Target, the copper resistance protein CopC from Alphaproteobacteria: MNHFLKLLTLVSFGTAVFSQALAHSDIEMTIPDNEAILEEVPETITIHMISKVRLTKVEMQYEDHPIVKIDISEYKKFQKEFTLTIETMGAGIYGIFWRALGQDGHPMNGSFTFTVIE

Starting binder, a nanobody: QVQLVESGGGLVQPGGSLRLSCVASGFTVSEYTMNWFRQAPGKEREFVAGVVKGTDATYYADSVKGRFTVSRDDAKNTVYLQMNSLKPEDTGVYYCKRTEILTRDELWGQGTQVTVSS

Modelled complex:
């Protein structure tokens, strides 16, 4: 009886964690992390999706400069992880904007930012 | 009403100092990255300095590193630019800017004139 109740309690904690995960966006994580402060402009960015998607567009904005497209031509398949080369622009705020399609064809989008202080 | 009001500009000799102030109304300055820009006659606005939202981290254009210091006083909801060792090249209208890069939302002040004349 006590061992069964302890097992149910552990399942309860696992359920709470699972519920918390379902409340999050389509992104599992990014590199750099959203709102990260860096001392150097990274050569690449990485986007980890919660589910498989087909990436359709990625754009970068550096400060008040015009938005530029990031090359995504290597990524033609539905997948969870994308590593993209970015142009080094210097110290300042970088915004990354992405668009994708889910496997059921629905559109998704999101964004993240990081700041380079060097 | 959301606004930024710059002050503290003026005429100064080369080698002199000025402190600019940017008073914010209608929002909390620490919740946004706050920038200084400047514009010389007939030129594009150029970045000068910034302070990163939620932190004390600062960053500068190469042309002003070591001479200018940006700071934020949260109690007064004010951003400062301390300008030392001023040069004729520093002449221009100085603008305070609130930046939210992910929404592409921008707020500019009216500007304050700085003239460095030998």
């Amino acid at each position: 009886m006590n061992h069964f109740l302890k097992l149910l309690t552990l399942v309860s904690f696992g359920t709470a964690v699972f519920s918390q995960a379902l409340a999050h966006s389509d992104i599992e994580m990014t590199i750099p992390d959203n709102e990260a402060i860096l001392e150097e402009v990274p050569e690449t960015i990485t986007i980890h999706m919660i589910s498989k998607v087909r990436l359709t567009k990625v754009e970068m904005q550096y400060e008040d400069h015009p938005i530029v497209k990031i090359d995504i031509s290597e990524y033609k398949k539905f997948q969870k992880e994308f590593t993209l080369t970015i142009e080094t622009m210097g110290a300042g705020i970088y915004g990354i904007f992405w668009r994708a399609l889910g496997q059921d064809g629905h559109p998704m989008n999101g964004s993240f930012t990081f700041t380079v202080i060097e | 009403q959301v606004q930024l009001v710059e002050s503290g500009g003026g005429l100064v000799q080369p080698g002199g100092s000025l402190r600019l102030s940017c008073v914010a109304s209608g929002f909390t300055v620490s919740e946004y990255t706050m920038n200084w820009f400047r514009q010389a006659p007939g030129k594009e606005r150029e970045f000068v300095a910034g302070v990163v939202k939620g932190t004390d981290a600062t960053y500068y254009a190469d042309s002003v590193k070591g001479r200018f210091t940006v700071s934020r006083d949260d109690a007064k909801n004010t951003v400062y630019l301390q300008m030392n060792s001023l040069k004729p090249e520093d002449t221009g209208v100085y603008y305070c800017k609130r930046t939210e890069i992910l929404t592409r939302d921008e707020l500019w002040g009216q500007g304050t004139q700085v003239t460095v004349s030998s």

The site on CopC combines strand residues (Q61, G92 to G95, F97, S111 to T113, T115 and V116) with loop residues (E35, I37, E63, D64, I67, A91 and I117), offering both hydrophobic surface and acidic side chains. Every structure here is computed, and every statement about binding is inferred from those structures without any measurement.

Residues are numbered sequentially along each chain, so nanobody positions do not follow an antibody numbering scheme. All substitutions are in the binder. Each mutant is made from, and compared with, the best design so far, called the incumbent.

What does Y59T/E106K do, shrinking a CDR2 aromatic and reversing a CDR3 charge?

Prediction: The mutant is predicted to bind worse. In the starting design, binder Y59 hydrogen-bonds to target E63 and lies against A91, G92, T115 and I117, while binder E106 only grazes target D64. Threonine probably cannot cover the tyrosine's patch, but the mutant has no reliable pose, and the substitutions cannot be judged separately.

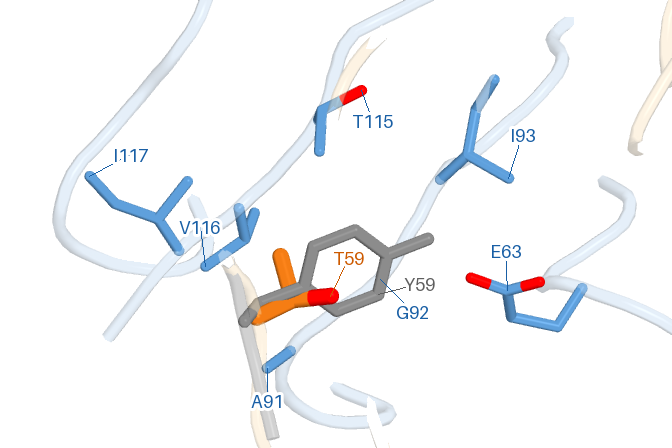
Y59T near target E63, A91, G92, T115 and I117, with the old side chain gray, the new one orange and target residues blue. Only one of the repeated predictions is pictured each time, with dashes for its possible hydrogen bonds; the description keeps to bonds found in a majority of the models.

How does L102Y, an aromatic in place of a CDR3 leucine, fare?

Prediction: Predicted binding is weaker. Binder L102 rests against target F97, S111, F112 and T113. With tyrosine the model finds no dependable placement, perhaps because a rigid ring with a polar tip fits this surface poorly.

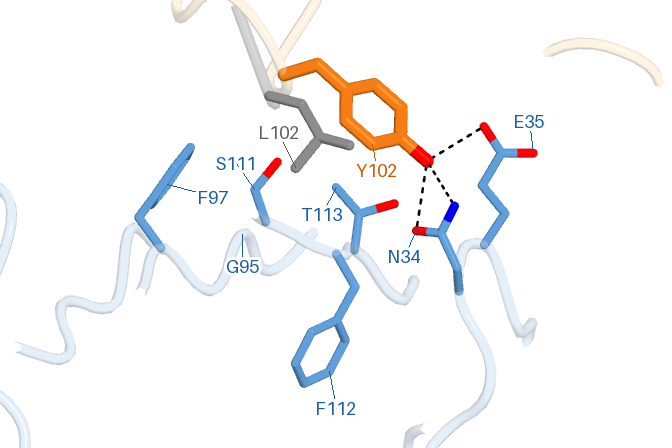
L102Y with target F97, S111, F112 and T113.

What follows from N35Q, which lengthens a CDR1 amide by one carbon?

Prediction: The modelled interaction gets stronger, and this mutant becomes the incumbent. Both amides hydrogen-bond to target E63, though glutamine's extra reach may allow better geometry. Elsewhere, binder Y59 loses its hydrogen bond to target E63, binder F37 leaves target D64 and binder R104 eases off target I67, so the contacts alone do not explain the gain.

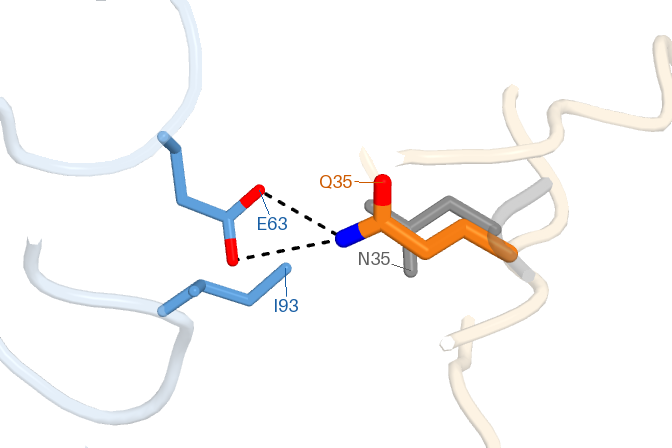
N35Q with target E63 and I93.

What is the effect of I101V, which removes one carbon in CDR3?

Prediction: By the model, the mutant is less likely to bind. Binder I101 spans target Q61, I93, Y94 and G95, whereas valine keeps only I93. The chemistry is similar, so the shorter reach is the likely cost.

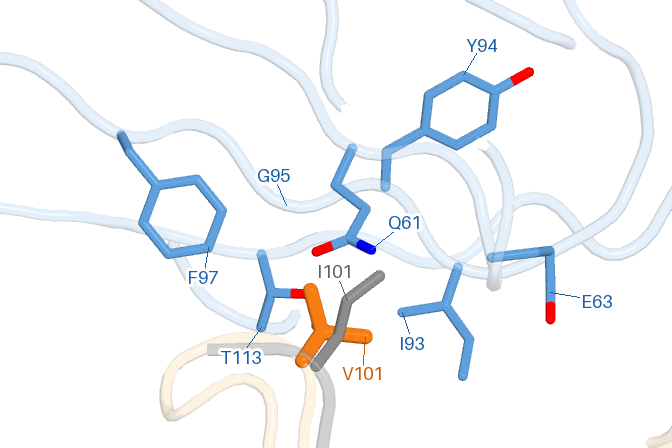
I101V with target Q61, I93, Y94 and G95.

How does R104K, an exchange of positive side chains in CDR3, compare?

Prediction: Predicted binding is about the same, and the incumbent stays. Binder R104 only brushes target Q61, I67 and F97, and lysine settles against F97. Arginine's particular head group seems to offer no advantage here.

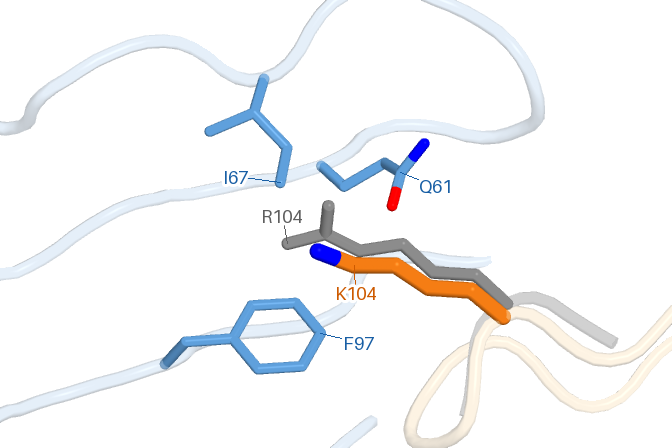
R104K with target Q61, I67 and F97.

What happens with L102I, which moves the branch of a CDR3 side chain?

Prediction: The modelled interaction is essentially unchanged, so leucine is kept. Isoleucine preserves the leucine's contacts with target F97, F112 and T113 and adds S111. Either branched hydrocarbon of this size appears to suit the patch.

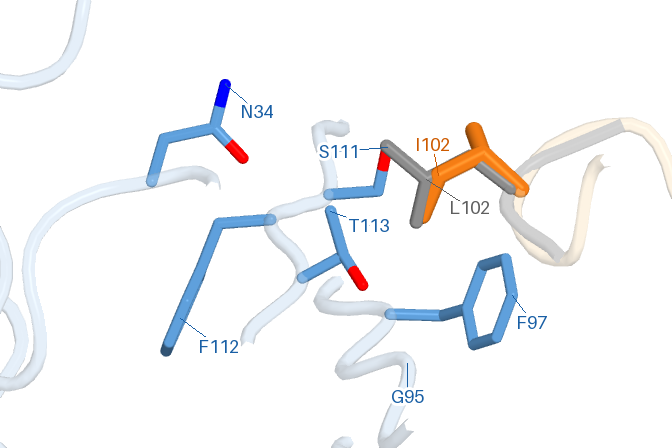
L102I with target F97, S111, F112 and T113.

What comes of Y59L, an aliphatic side chain in place of the CDR2 ring?

Prediction: This mutant is predicted to bind far worse. Binder Y59 covers target G92, T115 and I117, but leucine touches only G92, and binder V52 also loses target T115. Hydrophobicity alone seems insufficient without the breadth of a ring.

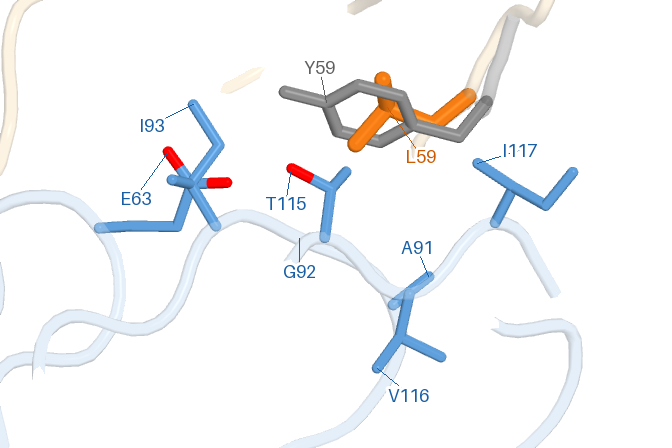
Y59L with target G92, T115 and I117.

How does T55L/I101F fare, enlarging a residue in CDR2 and another in CDR3?

Prediction: The modelled interaction gets weaker. Leucine at 55 barely reaches target I37, which threonine sat against. Phenylalanine at 101 keeps the isoleucine's partners and adds target E63. Binder framework residues F37 and F47 now meet target D64 and E63, while binder T33, V52 and K53 lose their packing with target I93, T115 and E35, respectively. The added bulk may shift the binder, though neither substitution can be singled out.

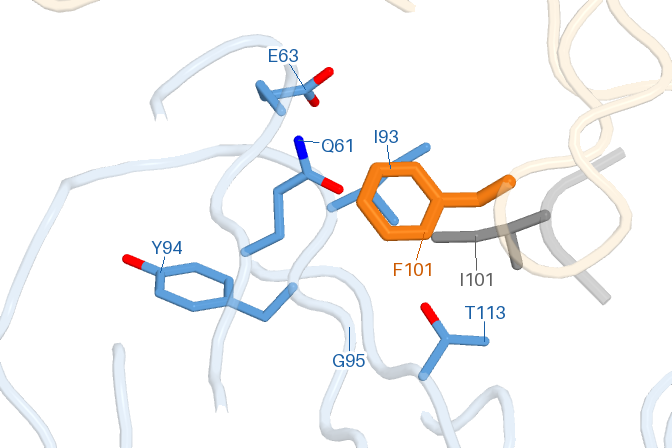
I101F with target Q61, E63, I93, Y94 and G95, the incumbent laid onto the mutant's pose.

What does L102M, an unbranched hydrophobic side chain in CDR3, do?

Prediction: Binding is predicted to weaken. Methionine keeps target F112 and T113 and gains S111, but gives up F97, while binder R104 picks up target I67. Leucine and isoleucine both reach F97, so a compact, branched shape that meets this ring may be what counts.

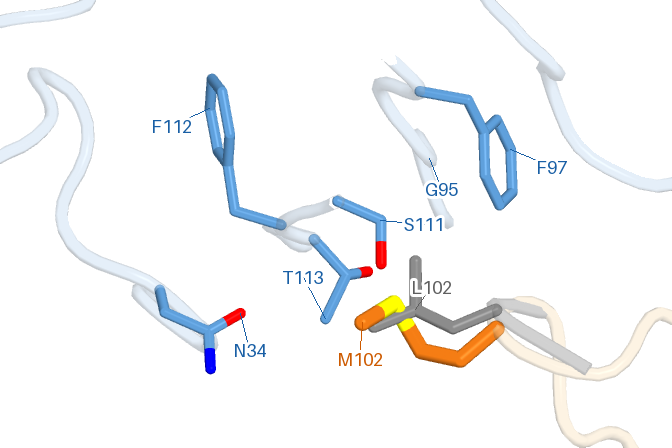
L102M with target F97, S111, F112 and T113.

What is the result of V52T/Y59F, which adds one hydroxyl to CDR2 and removes another?

Prediction: The mutant is much less likely to bind, by the model. Threonine at 52 keeps target I37 but loses T115. Phenylalanine at 59 retains target G92, T115 and I117 and adds I93. Binder F37 and F47 move against target D64 and E63, while binder K53 and I101 lose packing with target E35 and Y94. Either a polar group at 52 or the missing hydroxyl at 59 could be responsible.

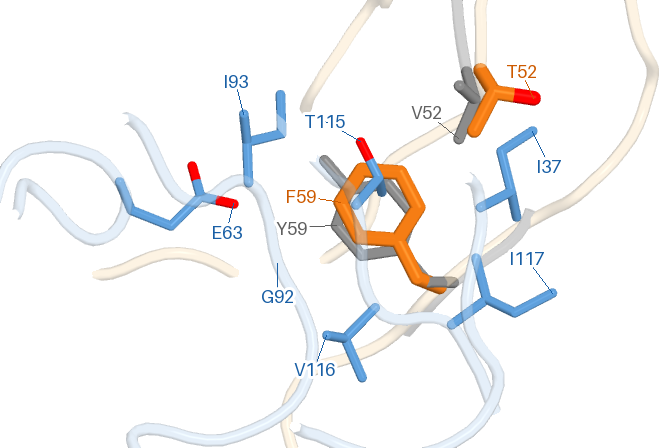
V52T/Y59F with target I37, G92, I93, T115 and I117.

How does T33N/Q35N, placing two asparagines in CDR1, compare?

Prediction: Predicted binding is much weaker. Position 33 still touches target I93, and position 35 still hydrogen-bonds to target E63. Binder Y59 regains its bond to E63, binder K65 pairs with target E118 and binder I101 reaches target T113, but binder K53 and T99 lose packing with target E35 and I93. Undoing N35Q plausibly contributes, although the contacts do not explain so large a drop.

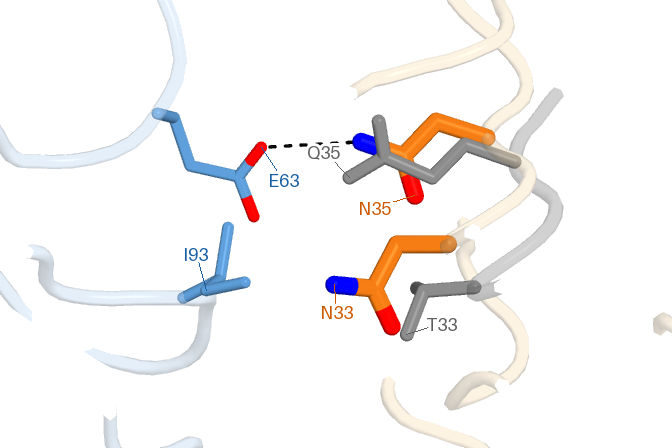
T33N/Q35N with target E63 and I93.

What follows from A57G/R104S, which trims side chains in CDR2 and CDR3?

Prediction: The modelled interaction gets far weaker. In the incumbent, the methyl of binder A57 meets target I37, and binder R104 skims target Q61, I67 and F97. Glycine removes that methyl and loosens the backbone, while serine is short and uncharged. Either could matter, and there is no trustworthy pose to inspect.

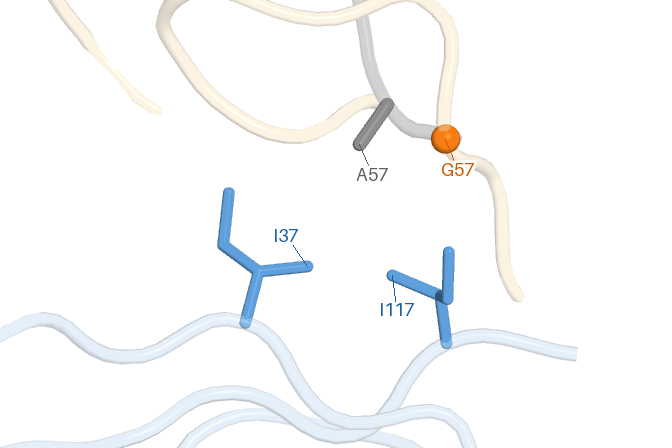
A57G with target I37 and I117.

What happens with T55I/R104L, which makes CDR2 and CDR3 more hydrophobic?

Prediction: The mutant is predicted to bind much worse. Binder T55 sits against target I37 and binder R104 lies near target F97, so hydrocarbons might seem suitable, yet the model cannot place the mutant with confidence. Polar character may be useful at one or both positions.

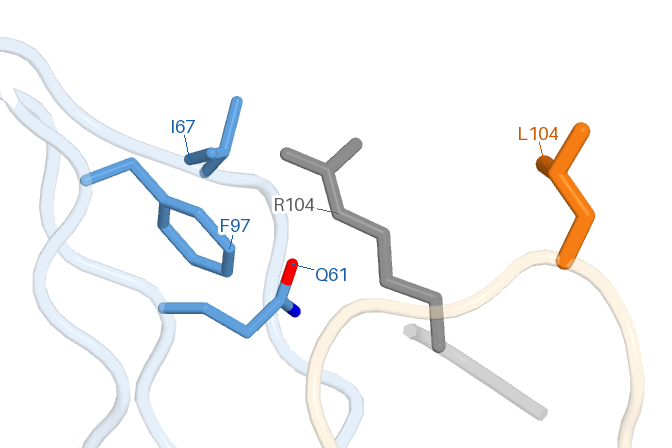
R104L with target Q61, I67 and F97, the mutant laid onto the incumbent's pose.

What is the effect of Y59N, a small amide in CDR2?

Prediction: By the model, binding becomes far less likely. Asparagine can form hydrogen bonds but offers little surface to replace the tyrosine's contact with target G92, T115 and I117. No reliable pose emerges. Together with Y59L, this suggests that the position needs a large ring.

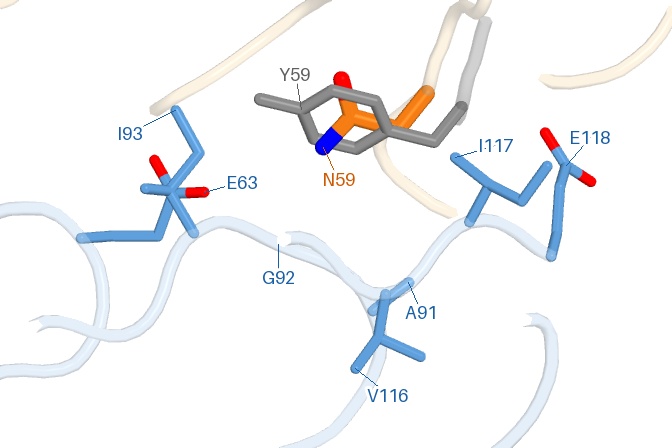
Y59N with target E63, A91, G92, I93 and I117.

How does G54K/T99F fare, adding a positive charge to CDR2 and a ring to CDR3?

Prediction: The mutant is predicted to bind better and takes over as the incumbent. Binder G54 has no steady contact, whereas lysine forms a salt bridge with target E35. Phenylalanine at 99 keeps the threonine's contact with target I93 and extends to E63 and D64. Binder K97 now pairs with target D64, binder R104 hydrogen-bonds to target Q61 and binder I101 reaches target T113, though binder L102 loses target F112. Better pairing with the acidic loops is a plausible cause, but the credit belongs to both substitutions together.

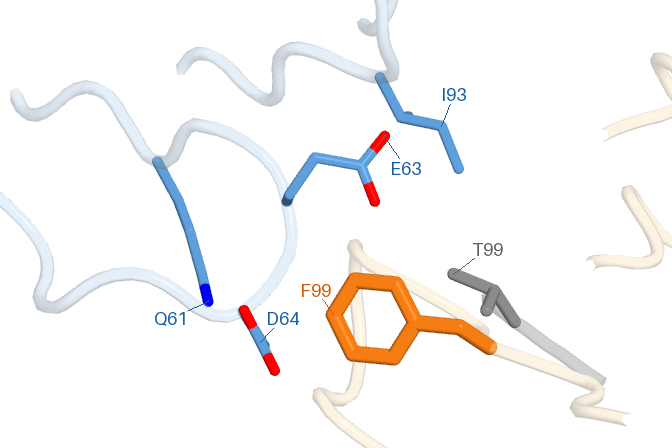
T99F with target Q61, E63, D64 and I93.

What comes of Y59W/R104H, a larger ring in CDR2 and a small one in CDR3?

Prediction: Predicted binding is stronger, making this the new incumbent. Tryptophan retains the tyrosine's current partners, target A91, G92, T115 and I117, and adds I93. Histidine keeps the arginine's hydrogen bond to target Q61 and trades packing with Q61 and I67 for F97. Binder I101 loses target T113. Broader coverage at 59 and a compact polar ring at 104 may both help, but neither is tested alone.

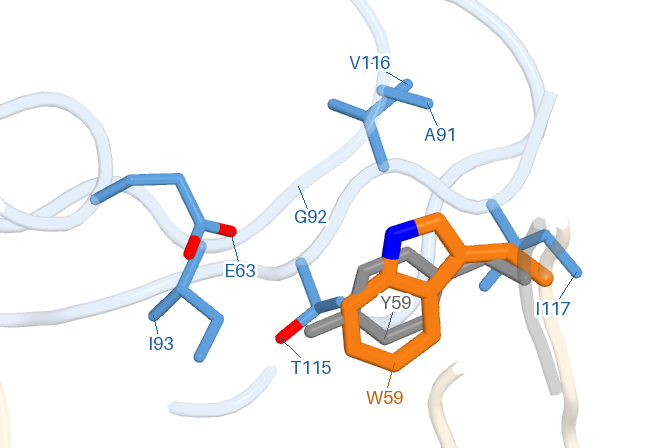
Y59W with target A91, G92, I93, T115 and I117.

What does H104Y, exchanging one CDR3 ring for another, do?

Prediction: The modelled interaction gets much weaker. Histidine's hydrogen bond to target Q61 and its contact with F97 vanish, and tyrosine finds no steady partner. Binder K54 loses its salt bridge to target E35, binder F99 slides from target E63 to I93, and binder I101 moves from target I93 to F97 and T113. The larger ring may not fit, displacing the rest of the interface.

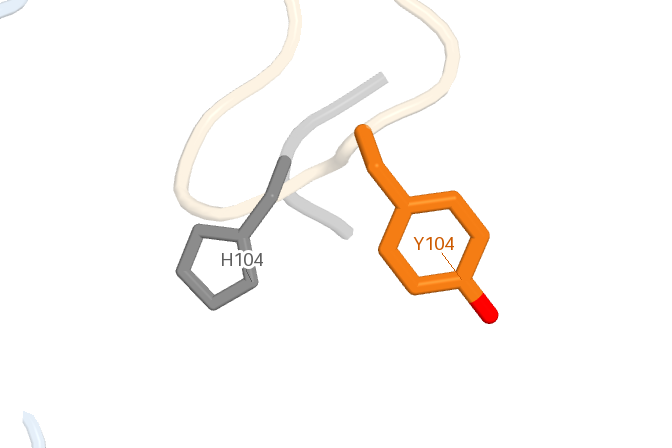
H104Y, with the incumbent laid onto the mutant's pose and no target residue drawn.

How does I101D, an acidic residue in CDR3, compare?

Prediction: This mutant is far less likely to bind, by the model, and has no dependable pose. Binder I101 lies over target Q61, I93, Y94 and G95. Aspartate would probably bury a charge against this largely nonpolar surface, close to the like charge of target E63.

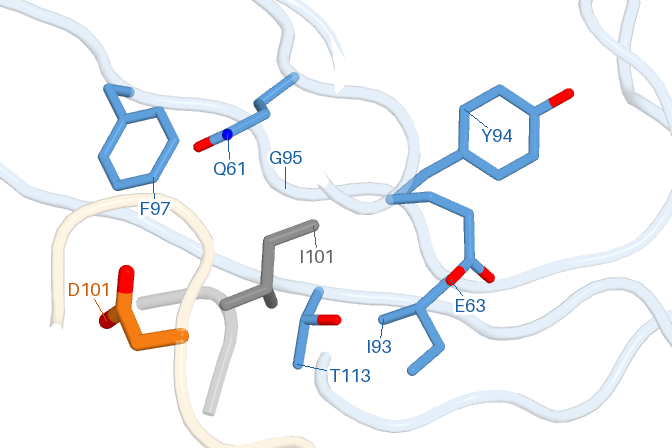
I101D with target Q61, E63, I93, Y94 and G95, the mutant laid onto the incumbent's pose.

The best design overall carries N35Q/G54K/Y59W/T99F/R104H. Its interface is modelled with confidence, and it is predicted to bind far better than the starting nanobody.

Final sequence: QVQLVESGGGLVQPGGSLRLSCVASGFTVSEYTMQWFRQAPGKEREFVAGVVKKTDATWYADSVKGRFTVSRDDAKNTVYLQMNSLKPEDTGVYYCKRFEILTHDELWGQGTQVTVSS

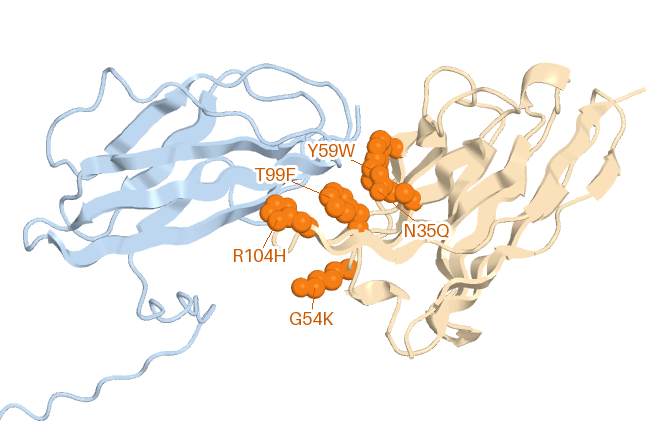
The whole final complex, with the target pale blue, the binder pale orange and the side chains that differ from the start as orange spheres.

For this target, the predictions favor closely fitted hydrophobic side chains across the strands. Binder position 59 suits a large aromatic with a polar group, tyrosine or tryptophan, over target A91, G92, T115 and I117. Position 101 suits isoleucine over target I93 to G95, and position 102 suits leucine or isoleucine against target F97 and T113. Binder V52, T55 and A57 gather around target I37 and appear worth keeping, although each is changed only alongside another substitution.

Around that core, the predictions favor partners for the target's polar groups: binder Q35 for target E63, binder K53 and K54 for target E35, and binder H104 for target Q61, with binder F99 lying against target E63 and D64. The evidence for K54, F99 and W59 comes from paired substitutions, as does that for preferring H104 to arginine. Binder E106 remains near the like-charged target D64, and whether changing it alone would help is untested.

The predictions argue against smaller, nonaromatic residues at 59, valine or aspartate at 101, tyrosine or methionine at 102, and tyrosine at 104. At these positions, shape and reach appear to matter as much as hydrophobicity.